# Minibinder substitutions against a YbaK/EbsC family protein

The target was a YbaK/EbsC family protein from Edaphovirga cremea.

Target sequence: MNNDSVHTKIRNLLDLHDIKYQTLHHESVGKSDEVAKARGTRLEQGAKALLCFNGEKYLLAILPANKKLDFKALAAATGGKRVSLADRGKTEEITGCVIGSIPPFTFNPCIELVVDPSILELDEIAFNAGRLDCSIVMKRIDYEKIIRKSGTRLLPITKESHDERGENGTPA

Starting binder sequence: PSEEEIVRELLRILLEAKREGNQNLANAALYALQRIADDGNEEAKKILKEYFKKGILAQYLFLFASVFDTQEERREYARAQ

The two are predicted to dock like this:
């Protein structure tokens, strides 16, 4: 029930902006490579969402699926406190999403969205839309408009990955 | 107090908390407003739409886009931008 609620919130947001997007239904897959294949998209088009905690607040870090989160960079950019991935159970509770289905949006005021600028270099982004078996593909320029209107911080929080692999619970 | 008065007071609290940098209070007000709107309160939706059309709550559209639940309302919002 709550998973459908997040998916519905995403569609309402995009519809409000009159944004065209493609909805793709696929098998539930836990690896970014497999999700990219199921969608027919490149790995780097996947918008990976990682919920982090710095001891005081939650940060949802958005980055291309072919890159790794630089936890030190995120910490330095958001107050200097140590940052780590949030607990899995807590993540599902406060995002309303099963791990791996978290979209690059937040519908919880206690979570701050932080986006790596390399997302803005893409033509399209693809992401699991609140469900492990459902993805959305949309133009990056439309995503950019939404996040800029929200005042979302664009912070360089990634490193290149030599061995980027799909991980369970994190869609591309 | 009426539902309208509660919603407008929550909005006043939100905007003042933002100005003062009181993030915890701002989040609490946002969460309360979101719950009221998500429960289908028509007065809350009306008031929130007023604020969004004026650009006052633009950064919080993520939390409240569902208050615009018809195609006509979405088109009206898009034109006001």

All structures and effects on binding reported here were computed, not measured.

## 1. N27H, L30M and L61I

Predicted binding was reduced by N27H, L30M and L61I together, so the starting design remained the template. In binder helix 2, His27 gained a backbone hydrogen bond to target Pro109 and Met30 kept leucine's packing there, but Tyr31 lost contact. In helix 4, Ile61 retained target Leu16 but not His17. These losses may have outweighed the gains.

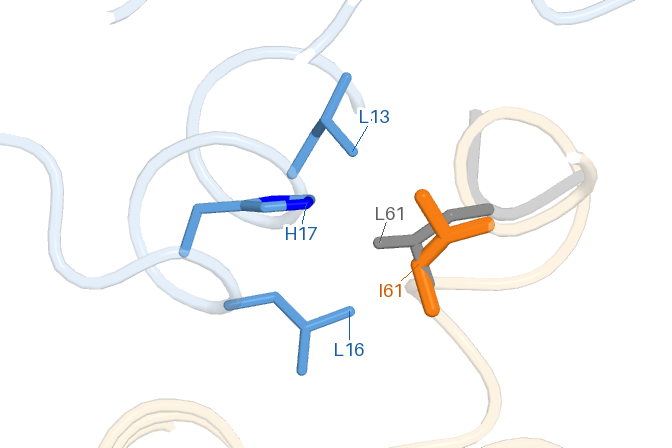
L61I is shown beside target Leu13, Leu16 and His17, with the old side chain gray, the new one orange and target residues blue. Each close-up shows one of several predicted models, with close polar atoms joined by dashes; the description keeps to bonds found in a majority of the models.

## 2. Q34Y

Q34Y was predicted to be severely damaging and was discarded. Binder Gln34 had hydrogen-bonded to the backbone of target Phe107, and the mutant could not be docked reliably. A rigid aromatic ring probably could not reproduce the flexible amide's reach toward this loop.

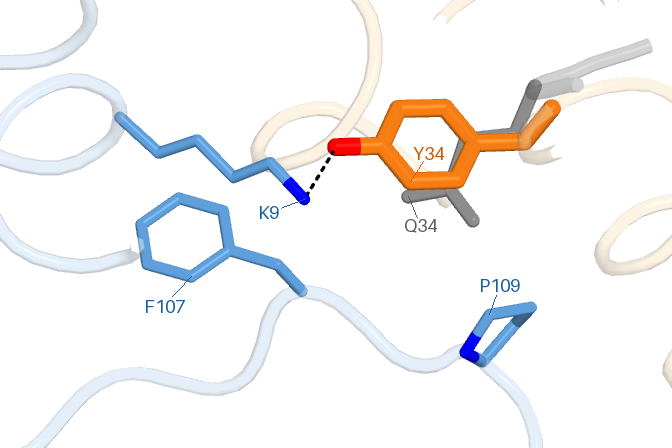
Q34Y is shown with target Lys9, Phe107 and Pro109.

## 3. K53R and R74H

The calculation favored K53R with R74H, and this mutant became the template. Binder position 53, in helix 3, had no persistent target contact with either residue. In helix 5, His74 kept arginine's packing on target Asp15 and Leu16 and added Asn12, making it the likelier contributor.

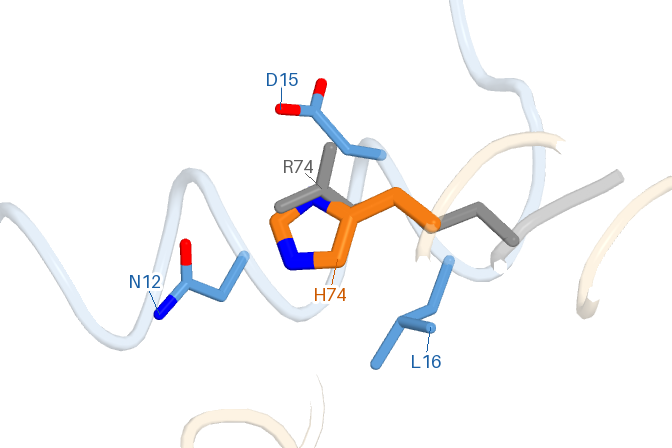
R74H is shown with target Asn12, Asp15 and Leu16.

## 4. H74R

The reversion H74R was predicted to diminish binding, so histidine stayed. Binder Arg74 hydrogen-bonded to target Asn12 instead of packing on it, while binder Phe62 lost target Thr106 and binder Ala78 lost target Asp18. Because Arg53 was still present, this comparison supported histidine as the source of the preceding gain, perhaps through closer packing in this template.

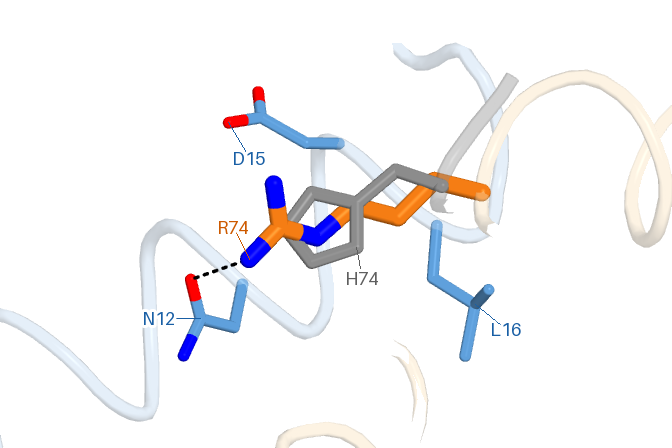
H74R is shown with target Asn12, Asp15 and Leu16.

## 5. F62M

F62M was strongly disfavored by the calculation and was not kept. Binder Phe62, in helix 4, had packed on target Leu13, Thr106 and Ser150, whereas methionine met only Ile146. The binder shifted, and its Leu61 lost target Leu16. In this template, the ring apparently helped hold helix 4 in place.

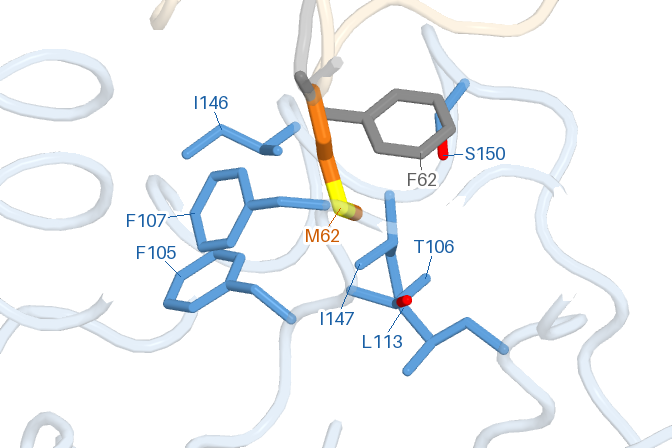
F62M is shown with target Phe105, Thr106, Ile146, Ser150 and nearby residues.

## 6. N27Y

Predicted binding fell sharply with N27Y, leaving the template unchanged. Binder Asn27 had only grazed target Pro109, yet tyrosine yielded no dependable model of the complex. The large ring may have crowded the target loop, although so slight an original contact explained little.

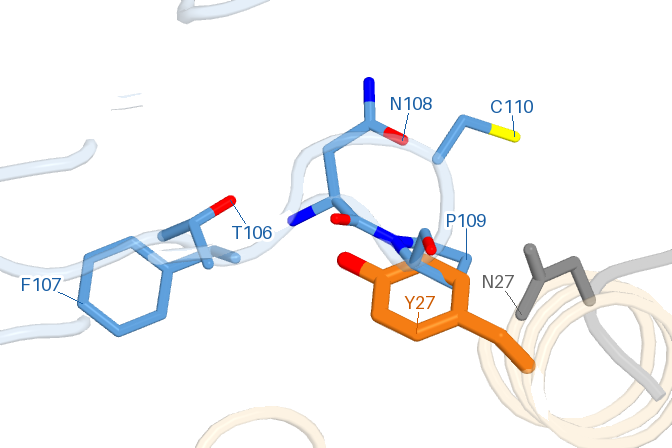
N27Y, overlaid on the earlier design's pose, is shown with target residues Thr106 through Cys110.

## 7. L63H and Y77W

The pair L63H and Y77W was predicted to be highly damaging and was dropped. Binder Leu63 had rested on target Phe107, Asn108 and Pro109, and binder Tyr77 on target Leu16. The mutant's placement was uncertain. Either histidine's polarity against a largely nonpolar loop or tryptophan's bulk could have been responsible.

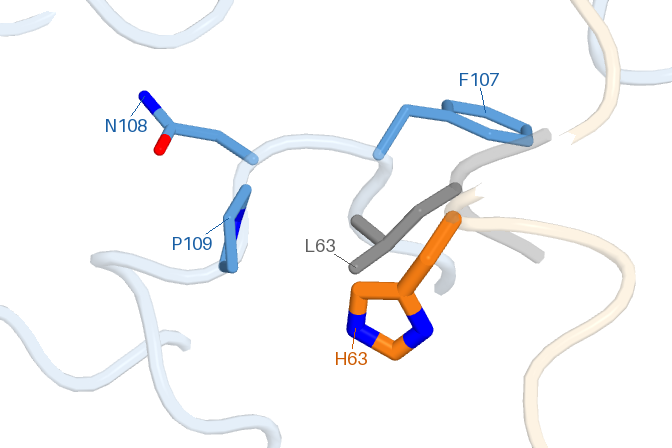
L63H is shown with target Phe107, Asn108 and Pro109.

## 8. Y31W, D38K and L63M

Combining Y31W, D38K and L63M greatly reduced predicted binding, and the template was retained. No reliable complex emerged. The substitutions altered binder Tyr31 and Leu63, which both packed on target Pro109, and reversed the charge of binder Asp38, which brushed the target's N-terminus. Their effects could not be separated.

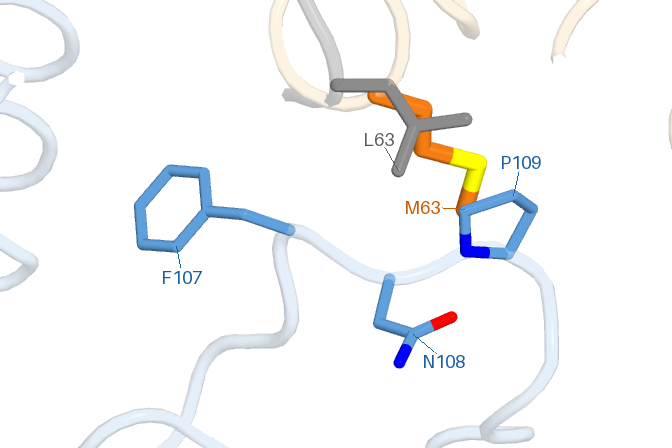
L63M is shown with target Phe107, Asn108 and Pro109.

## 9. L48I, A65V and H74R

L48I, A65V and H74R together were predicted to boost binding substantially, and all entered the template. Binder position 48, in helix 3, remained without lasting target contact. In helix 4, Val65 kept alanine's contacts with target Asn12 and Leu13 and also reached Leu16. Binder Arg74 retained histidine's packing and hydrogen-bonded to target Asn12, while binder Gln71 gained a hydrogen bond to target Asp15.

Since H74R alone had been disfavored, fuller hydrophobic packing by valine was a plausible explanation, but no mutant isolated it.

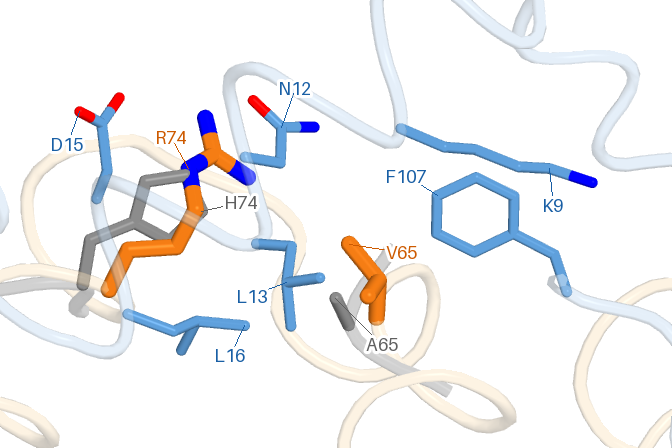
A65V and H74R are shown with target Asn12, Leu13, Asp15, Leu16 and nearby residues.

## 10. Q34E, L61Y and L63E

The calculation strongly disfavored Q34E, L61Y and L63E in combination, and none was kept. The binding geometry could not be established. In the binder, Glu34 lacked the amide donor that could bond to the backbone of target Phe107, and Glu63 put a charge where leucine had packed on that loop. Tyr61 enlarged a side chain that had fitted against target Leu13, Leu16 and His17. Any of these could have contributed.

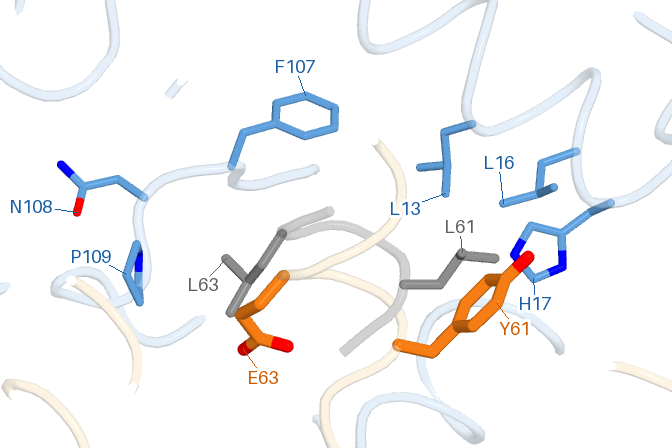
L61Y and L63E are shown with target Leu13, Leu16, His17, Phe107, Asn108 and Pro109.

## 11. F62M

On the current template, F62M was predicted to be advantageous and was carried forward. Binder Met62 kept target Leu13 and exchanged Thr106 and Ser150 for the hydrophobic Phe105 and Leu113. Binder Val65 added target Lys9, and binder Ser66 hydrogen-bonded to target Asn2 and Asp4.

The same substitution had been strongly disfavored before L48I, A65V and H74R were introduced. Valine may have steadied helix 4 enough for the flexible methionine to settle into the hydrophobic site.

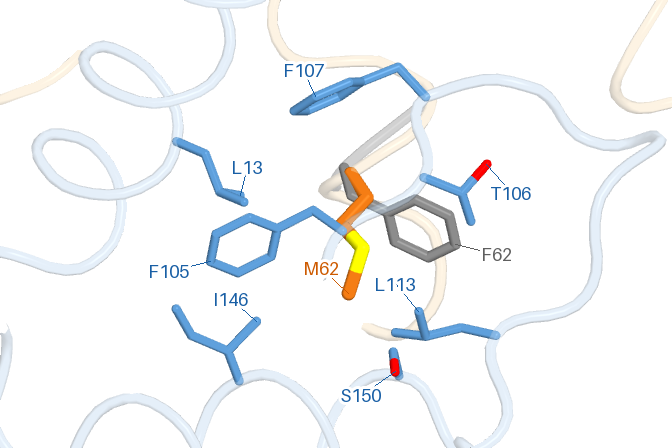
F62M is shown with target Leu13, Phe105, Thr106, Leu113, Ser150 and nearby residues.

## 12. L61A, V65I and F68D

Predicted binding was greatly reduced by L61A, V65I and F68D, which were discarded. Binder Ala61 gave up leucine's packing on target Leu13, Leu16 and His17. Ile65 kept target Leu13 and gained Phe107 but lost Lys9, Asn12 and Leu16. In the following binder loop, Asp68 replaced an aromatic ring with a charge against target Leu16. Binder Asp38 and Ser66 also lost their hydrogen bonds to the target's N-terminal segment. Poorer hydrophobic coverage of the target helix was a likely shared cause.

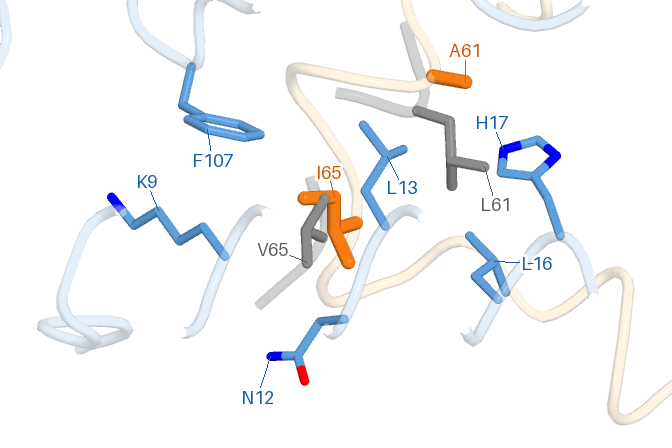
V65I and L61A are shown with target Lys9, Asn12, Leu13, Leu16, His17 and Phe107.

## 13. Q71Y

Q71Y was predicted to be tolerated, with essentially no change in binding, so the template kept glutamine. Binder Tyr71 packed on target Asp15 instead of hydrogen-bonding to it. Binder Arg74 formed a salt bridge with that aspartate, while binder Val65 lost target Asn12. These exchanges apparently balanced.

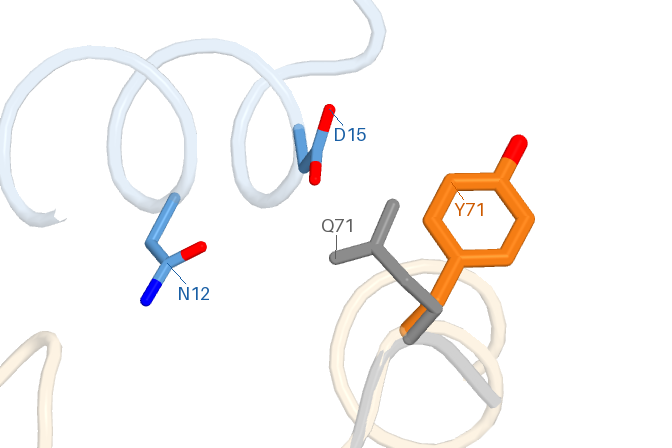
Q71Y is shown with target Asn12 and Asp15.

## 14. L30W

L30W was predicted to diminish binding and was not adopted. Binder Trp30 packed on target Pro109 as leucine had, but binder Tyr31 lost that contact and Gln34 lost its bond to the backbone of target Phe107. Despite gains elsewhere, the bulky indole seemed to unsettle its helix 2 neighbors.

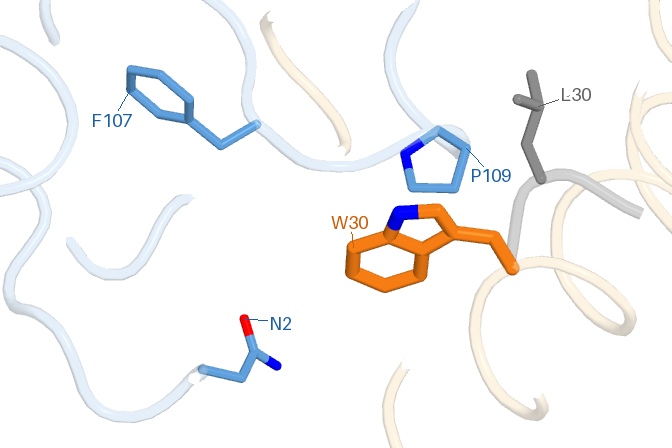
L30W is shown with target Asn2, Phe107 and Pro109.

## 15. V65Y

V65Y was predicted to be severely damaging, and valine was retained. Binder Tyr65 hydrogen-bonded to target Asn2 and Asp4 in place of binder Ser66 and reached target Phe107, but abandoned Leu13 and Leu16. Binder Leu61 also lost target Leu13. Tyrosine was probably too long for this site, and its polar contacts did not appear to offset the lost hydrophobic packing.

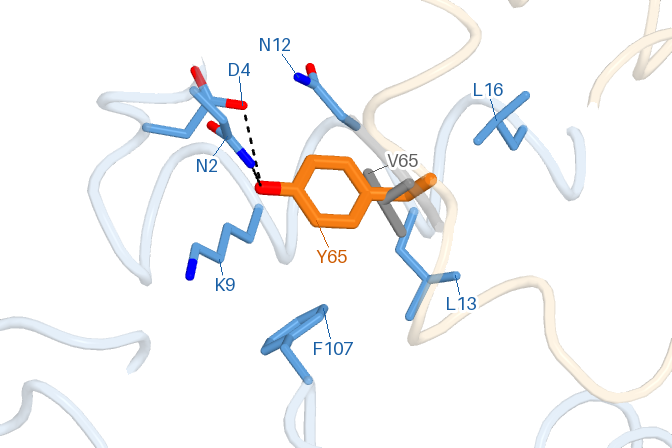
V65Y is shown with target Asn2, Asp4, Leu13, Leu16, Phe107 and nearby residues.

## Final design and target preferences

The best design was mutant 11, which differed from the start by L48I, K53R, F62M and A65V. Its interface was modelled confidently, and its predicted binding was greatly improved.

Final binder sequence: PSEEEIVRELLRILLEAKREGNQNLANAALYALQRIADDGNEEAKKIIKEYFRKGILAQYLMLFVSVFDTQEERREYARAQ

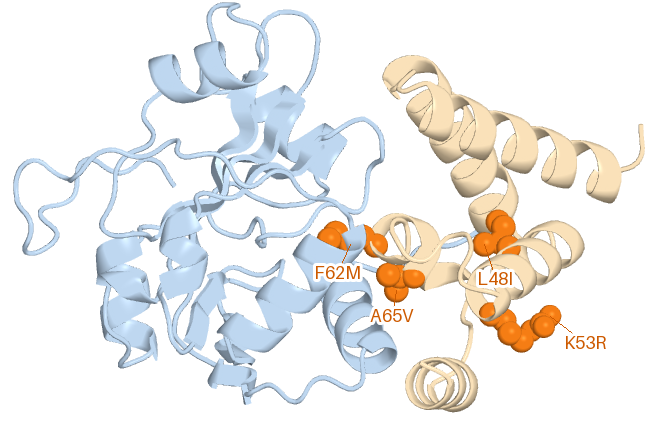
The final complex is shown with the target pale blue, the binder pale orange and side chains that differ from the start as orange spheres.

The predictions favored hydrophobic coverage of target Leu13 and Leu16, with binder Leu61 and a compact Val65 at the center and Phe68 and Tyr77 alongside. At binder position 62, methionine reaching target Phe105 and Leu113 was preferred only once Ile48, Val65 and Arg74 were present. Against the target's Phe107–Pro109 loop, the favored binder residues were Leu30, Tyr31 and Leu63 for packing and Gln34 for a backbone hydrogen bond.

Around this core, binder Asp38 and Ser66 bonded to the target's N-terminal segment, and Gln71 and Arg74 to target Asp15 and Asn12. Position 71 also accepted tyrosine, and histidine had been preferred at 74 in an earlier template. The calculations argued against tyrosine at binder positions 27, 34 and 65 and tryptophan at 30. Every mutant replacing Leu61 or Leu63 was also disfavored, though always alongside other substitutions.